Recognition of a heavy-metal-associated domain by a nanobody

A surface that mixes charged groups with small side chains is hard to grip: it offers little nonpolar area to bury, and each polar group taken out of water needs a new partner. The target here, a heavy-metal-associated domain-containing protein from Solimonas, posed this problem. Its site combined an aspartate, a histidine, two cysteines, an arginine-rich helix and a loop bearing a phenylalanine. All structures and effects on binding were computed from predicted interfaces rather than measured.

Target sequence: MSATDYRYHLPDLHCESCERAVRRRLAREPQVESVDVDLAGRQIVVHGRAPGLDAALRAALQSAGFQPQPGAPGDA

Starting nanobody: QVQLQESGGGLVQAGGSLRLSCAASGNLSSLELMGWYRQAPGKEREFVAAIHGSGSTNYADSVKGRFTISRDNAKNTVYLQMNSLKPEDTAVYYCASILDDYWGQGTQVTVSS

Folding the sequences together gives this model.
């Protein structure tokens, strides 16, 4: 279900090393299925297994050194 | 392998300042994203600040305006300047190489009221 997608803007997502850090941190979250990264737009979409993950995902991204902002509204 | 050694912790009165240092050695590519974390007794480890290779910095809301992260690339050292310290800042502070998930042994900061 795409209703469990979480979109974030990461202003500091400047480089491929930053993208790797985000992917590695989120890969440790058991409720994350996959992550799409738009490096040029500095945005990510997290495809989750459950609703209500926003707080946990924001905490995970912050622990990786980023400050997650609300992502652009999806094209859905 | 990266080696991280923290220093600069100690006991300080509320309102005071401390500067933590983290000397890094080893594979320099792993130093592109460095950060400080802290863990108070009975609490989960929490993010404090990070500095990217670009020079961009990020801070937890609880420390914004009081703490400053910086780095000296000639010395491979990351600093955390902590001003206006509060008792709730009391914790073990850890330096981390975020890309390699490496952590130092920690340095105790105690802020007395």
């Amino acid at each position: 279900m795409s209703a469990t997608d979480y979109r974030y803007h990461l202003p500091d997502l400047h480089c491929e090393s930053c993208e790797r850090a985000v992917r590695r941190r989120l890969a440790r979250e058991p409720q994350v299925e996959s992550v799409d990264v738009d490096l040029a737009g500095r945005q990510i979409v997290v495809h989750g297994r459950a609703p209500g993950l926003d707080a946990a995902l924001r905490a995970a991204l912050q622990s990786a050194g980023f400050q997650p902002q609300p992502g652009a509204p999806g094209d859905a | 392998q990266v080696q991280l050694q923290e220093s600069g912790g100690g006991l300080v009165q509320a309102g005071g300042s401390l500067r933590l240092s983290c000397a890094a050695s080893g594979n320099l590519s792993s130093l592109e994203l460095m950060g400080w974390y802290r863990q108070a007794p009975g609490k989960e480890r929490e993010f404090v600040a990070a500095i990217h290779g670009s020079g961009s910095t990020n801070y937890a809301d609880s420390v914004k305006g009081r703490f400053t992260i910086s780095r000296d690339n000639a010395k491979n050292t990351v600093y955390l300047q902590m001003n206006s310290l509060k008792p709730e800042d009391t914790a073990v502070y850890y330096c981390a190489s975020i890309l390699d998930d490496y952590w130092g042994q920690g340095t105790q900061v105690t802020v007395s009221s």

In the starting model, the nanobody's CDR2 loop faced target D12 and the G65–Q67 loop, CDR1 touched target F66, and CDR3 lay along the target helix carrying S17, R24 and R28. Framework residues Y37 and F47 met the target around S63. Each candidate carried mutations in the nanobody and was compared with the reference, the best design up to that point.

1. D101G removed a CDR3 aspartate that lay against target R24 and formed a salt bridge with target R28. The binder with D101G was predicted to underperform the reference. It could not be placed reliably, so the cause was uncertain, but glycine may have both loosened the loop and removed a charge suited to the basic helix.

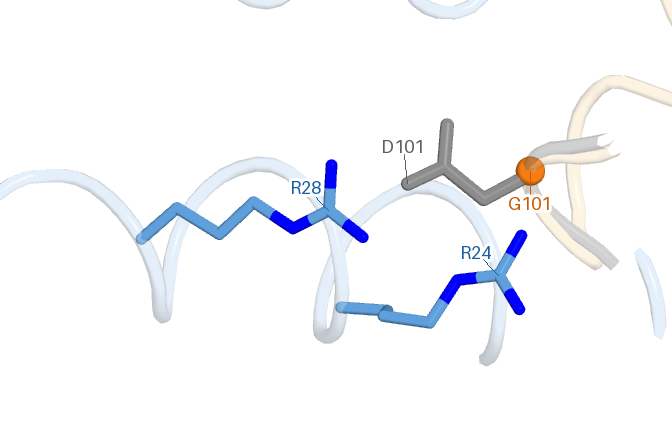
D101G overlaid on the reference pose near target R24 and R28, with the old side chain gray, the new residue orange and target residues blue. Here and below, any dashes link polar atoms that lie close in one sampled model; a bond that most other predictions lack is treated as absent in the text.

2. L33R put arginine in place of the CDR1 leucine resting on target F66. Following this mutation, the nanobody was expected to bind more weakly. No dependable pose emerged. A long, charged side chain was probably a poor substitute in a nonpolar contact.

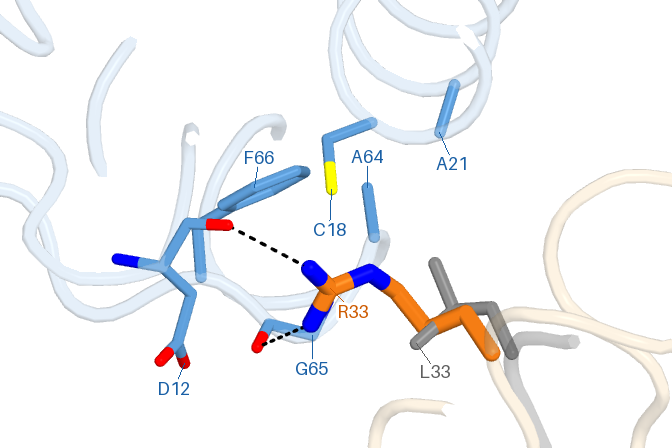
L33R with target C18, A21, A64 and F66.

3. N58H altered a CDR2 asparagine that hydrogen-bonded to the target at D12 and the G65 backbone, and touched Q67. In this mutant, predicted binding was roughly preserved, and the reference was retained. Histidine kept the bond to target D12 and lay against F66 and Q67, perhaps making up for the lost backbone bond.

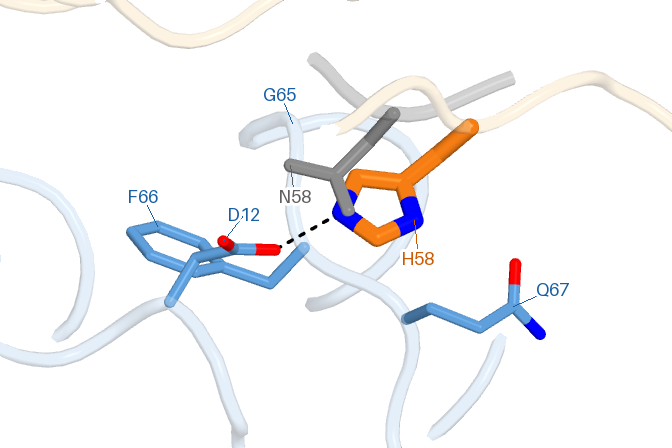
N58H with target D12, G65, F66 and Q67.

4. L33S, S54L and D100N changed the leucine on target F66 and two residues that only grazed target H14 and R24, respectively. The computed call for this combination was a loss. Its binding geometry was unresolved. Giving up the leucine's nonpolar contact was a plausible cause, though the three effects could not be separated.

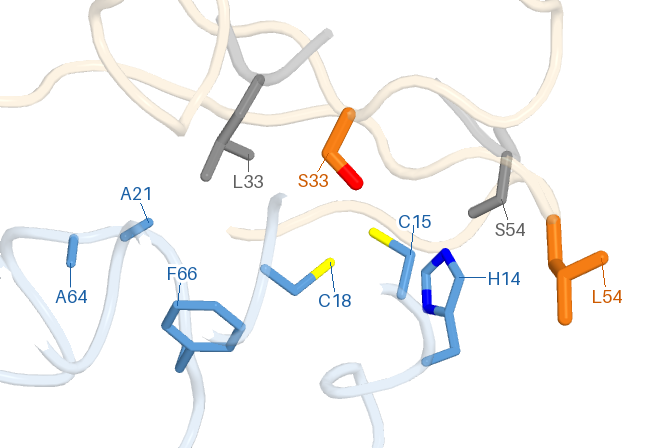
L33S and S54L with target H14, C15, C18 and F66.

5. E32Y, H52F and S54H spanned CDR1 and CDR2. Binder E32 had no steady partner, H52 touched target D12 and F66 and hydrogen-bonded to the G65 backbone, and binder S54 brushed target H14. The predicted verdict was a gain, and this candidate became the reference. F52 packed against target D12, G65 and F66, H54 both touched and hydrogen-bonded to target D12 and H14, and Y32 just reached target H14 and C18. Binder Y37 lost its packing against target S63. A nonpolar ring beside new polar bonds may have suited this mixed surface, but no single mutation could be credited.

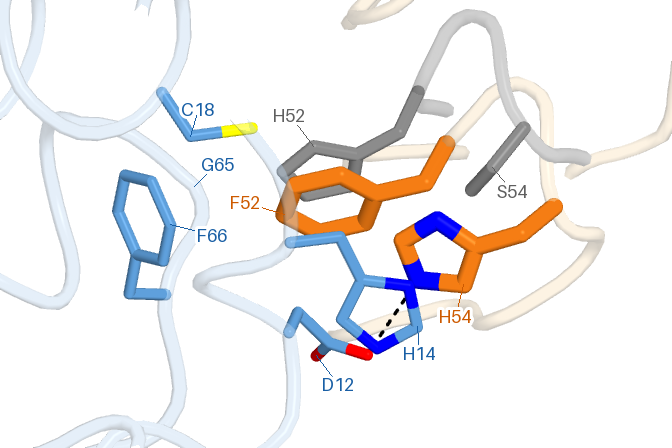
H52F and S54H with target D12, H14, G65 and F66.

6. Y59F removed the hydroxyl from a CDR2 tyrosine whose backbone hydrogen-bonded to target Q62. The binder with Y59F approximately matched the reference in predicted binding and was not adopted. F59 only skimmed target Q62, while the salt bridge from binder D101 to target R28 reappeared. The hydroxyl seemed to contribute little.

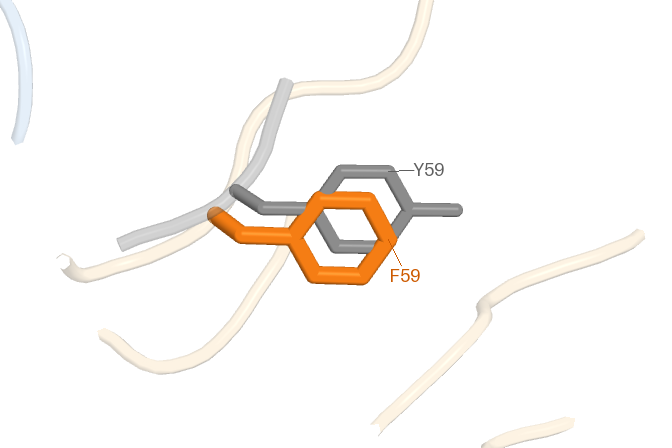
Y59F, with no target residue near enough to be drawn.

7. F52L, S56G and D100Q replaced the ring lying on target D12, G65 and F66, a serine hydrogen-bonded to target D12, and an aspartate without a steady contact. Following these mutations, the nanobody was predicted to bind far more weakly. The model found no convincing arrangement. Disturbing two partners of target D12 at once may have undermined the hold of CDR2.

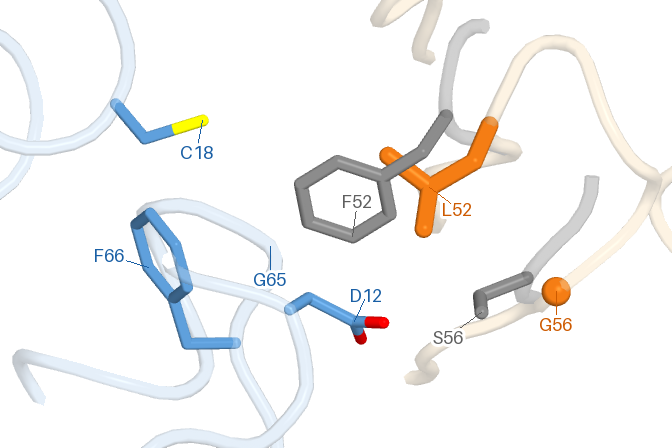
F52L and S56G with target D12, C18, G65 and F66.

8. L99A shortened a CDR3 leucine that touched target S17 and hydrogen-bonded through its backbone to target R24. In this mutant, predicted binding was greatly enhanced, and it became the reference. Alanine kept both contacts, and the changes appeared elsewhere: binder S29 gained hydrogen bonds to target S17 and R20, and binder Y32 settled against target C15. Binder F47 and Y59 lost contacts with target Q62, and binder I98 its backbone bond to target R24. The smaller side chain probably let the nanobody shift, bringing CDR1 closer to the helix.

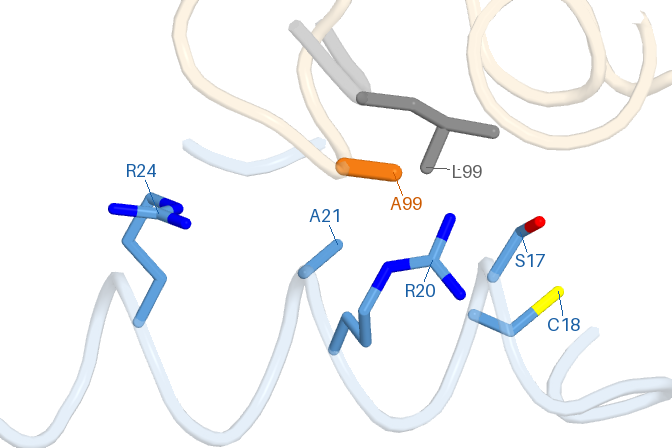
L99A with target S17, R20, A21 and R24.

9. S30E, Y32W and N58V changed a serine that grazed target R20, the tyrosine covering target C15, S17 and C18, and the asparagine now bonded to target D12, Q67 and the G65 backbone. The computed call was a large loss. No new contacts could be assigned with confidence. Tryptophan may have been too bulky beside the cysteines, although either accompanying mutation could have contributed.

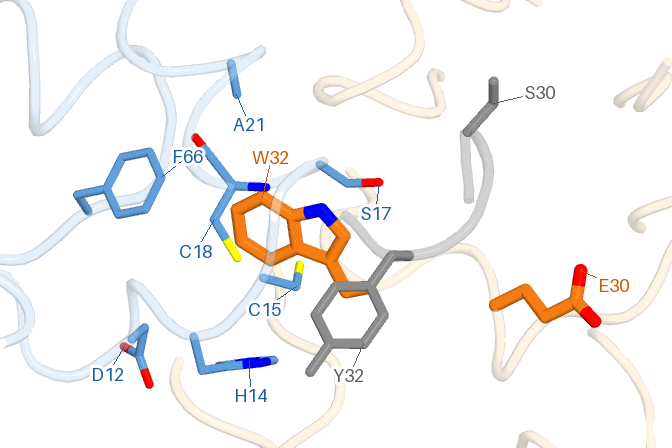
Y32W and S30E with target H14, C15, S17 and C18.

10. F52H, H54S and A99L restored three starting residues. Binder F52 had touched target D12, C18, G65 and F66, binder H54 had bonded to target D12 and H14, and binder A99 had met target S17 and R24. The predicted verdict was a large loss. H52 regained its bond to the target G65 backbone, S54 scarcely reached target D12, and L99 lay against target S17 and C18. CDR3 gained bonds to target R24, but the CDR1 contacts that had arrived with L99A vanished, consistent with leucine holding that loop away.

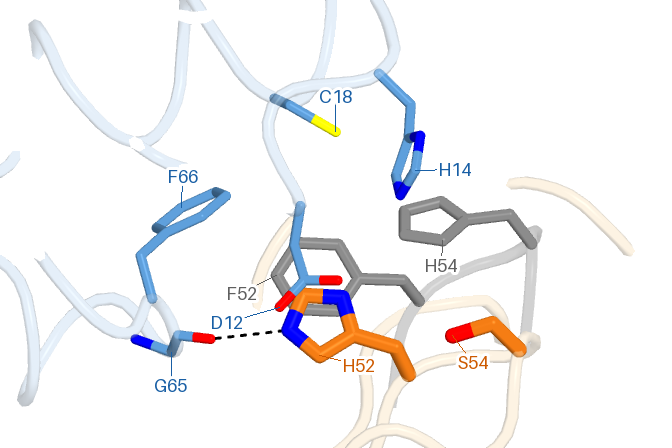
F52H and H54S with target D12, H14, G65 and F66.

11. S56L exchanged the CDR2 serine hydrogen-bonded to target D12 for leucine. The binder with S56L was predicted to underperform the reference by a wide margin. Leucine touched D12 without bonding to it, and binder D101 lost its salt bridge to target R28. Covering a carboxylate with hydrocarbon while removing its hydroxyl partner was probably costly.

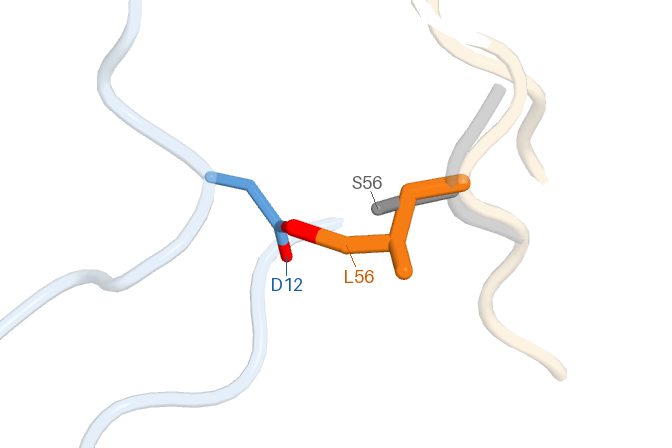
S56L with target D12.

12. S30W, Y32S and N58Y replaced the serine near target R20, the tyrosine over target C15, S17 and C18, and the asparagine linking target D12, G65 and Q67. Following these mutations, the nanobody was expected to bind much more weakly. Its position on the target was uncertain. Lost aromatic cover over the cysteines, added bulk at the other two sites, or both could have been responsible.

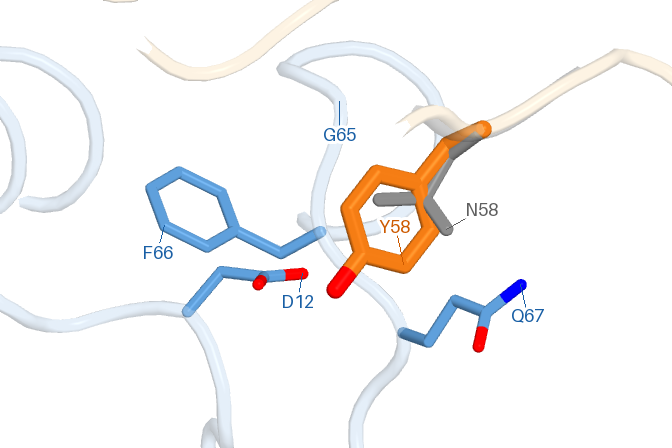
N58Y overlaid on the reference pose, with target D12, G65, F66 and Q67.

13. L33F, N58F and I98A altered the leucine on target F66, the asparagine bonded to target D12, G65 and Q67, and a CDR3 isoleucine on target A64. In this mutant, predicted binding was sharply diminished. No trustworthy complex was obtained. Two new rings and a shortened side chain may have spoiled the fit along the target's A64–Q67 stretch.

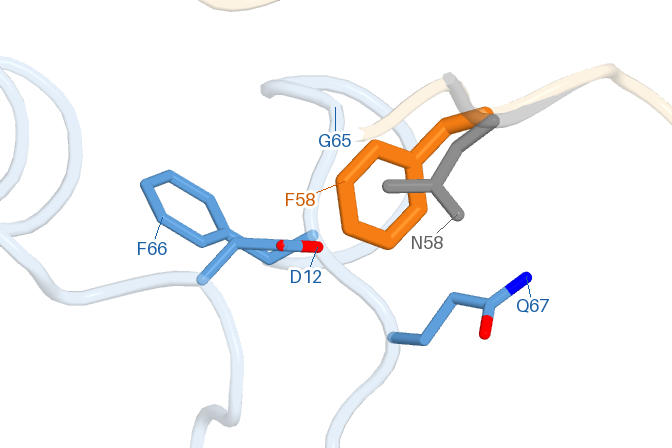
N58F overlaid on the reference pose, with target D12, G65, F66 and Q67.

14. S29N, N58K and I98Y changed the serine bonded to target S17 and R20, the asparagine beside target D12, G65 and Q67, and the isoleucine on target A64. The computed call was a large loss. The model did not settle on a binding mode. All three side chains had grown, so crowding was possible, but the blame could not be apportioned.

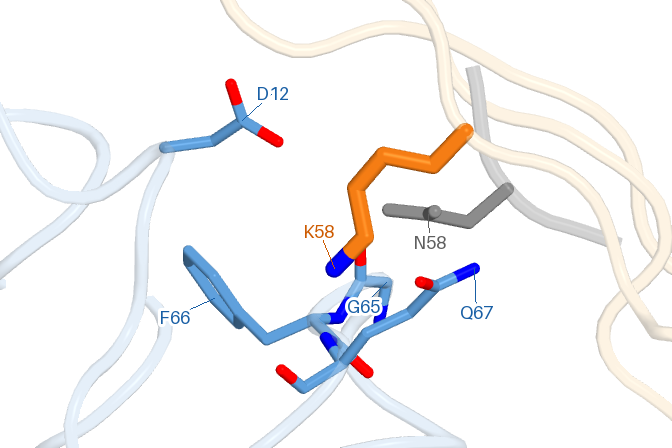
N58K with target D12, G65, F66 and Q67.

15. Y32E, H54S and A99V replaced the tyrosine over the target cysteines, the histidine bonded to target D12 and H14, and the alanine at target S17 and R24. The predicted verdict was a loss. E32 touched target C15 and S17 but not C18, S54 merely brushed target H14, and V99 kept the alanine's contacts. Binder S29 lost both hydrogen bonds, as it had when leucine returned. This again suggested a need for a small residue at position 99, though valine was not tested alone.

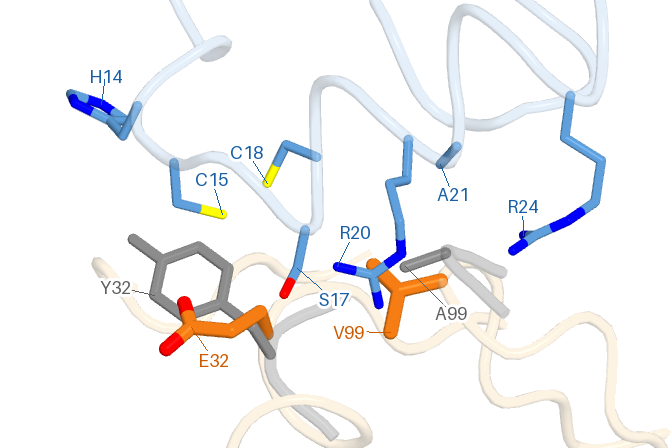
A99V and Y32E with target C15, S17, C18 and R24.

16. N58A removed the amide from the residue that hydrogen-bonded to target D12, Q67 and the G65 backbone. The binder with N58A was predicted to roughly match the reference, which stayed in place. Alanine kept only a contact with target G65, and the salt bridge from binder D101 to target R28 disappeared. The asparagine's bonds apparently brought little net benefit, perhaps because water could replace them.

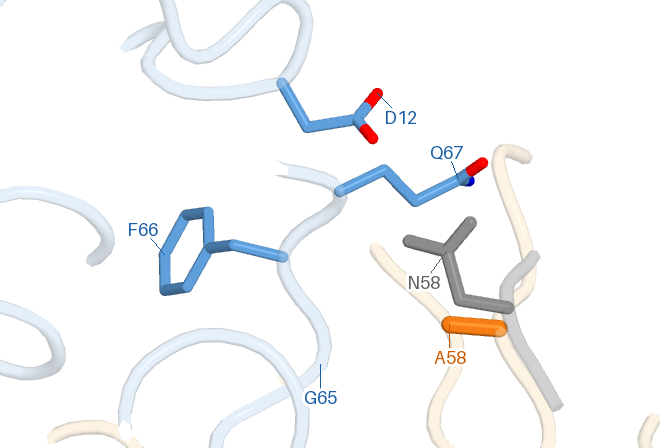
N58A with target D12, G65, F66 and Q67.

17. N58K, now alone, substituted lysine for the same partner of target D12, G65 and Q67. Following this mutation, the nanobody was predicted to bind more weakly. Lysine lay against target Q62 and G65 without pairing with D12, and binder D101 again lost its salt bridge. Since alanine had shed the same bonds harmlessly, the length or unpaired charge of lysine was the likelier cause.

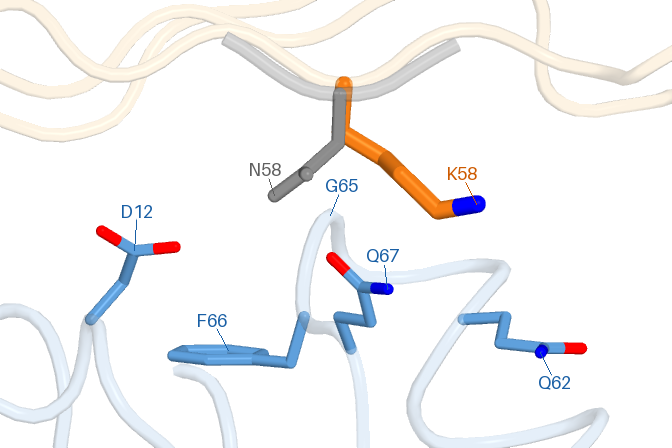
N58K with target D12, Q62, G65 and Q67.

The best design was candidate 8, which carried E32Y, H52F, S54H and L99A. Its interface was modelled with confidence, and it was predicted to bind far better than the starting nanobody.

Final sequence: QVQLQESGGGLVQAGGSLRLSCAASGNLSSLYLMGWYRQAPGKEREFVAAIFGHGSTNYADSVKGRFTISRDNAKNTVYLQMNSLKPEDTAVYYCASIADDYWGQGTQVTVSS

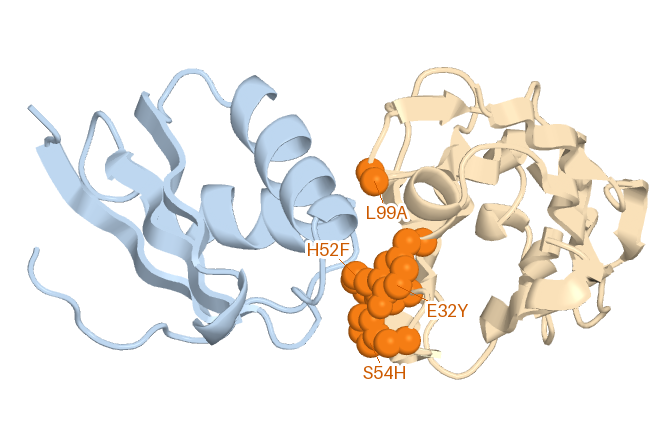
The final complex, with the target pale blue, the binder pale orange and side chains that differ from the start as orange spheres.

The predictions favored a binder that met target D12 and H14 with polar side chains, serine at 56 and histidine at 54, and covered the neighboring cysteines and F66 with aromatic or aliphatic ones, Y32, F52 and L33. The evidence for binder positions 32, 52 and 54 came only from combined mutations. Along the target's basic helix, the predictions favored a small residue at binder position 99, which apparently let S29 engage, and aspartate over glycine at 101, although its salt bridge came and went without always mattering. Binder position 58, despite its hydrogen bonds, accepted histidine or alanine. The changes to avoid, on the same computed evidence, were leucine in place of the serine at 56, arginine at 33, lysine at 58 and bulk at 99.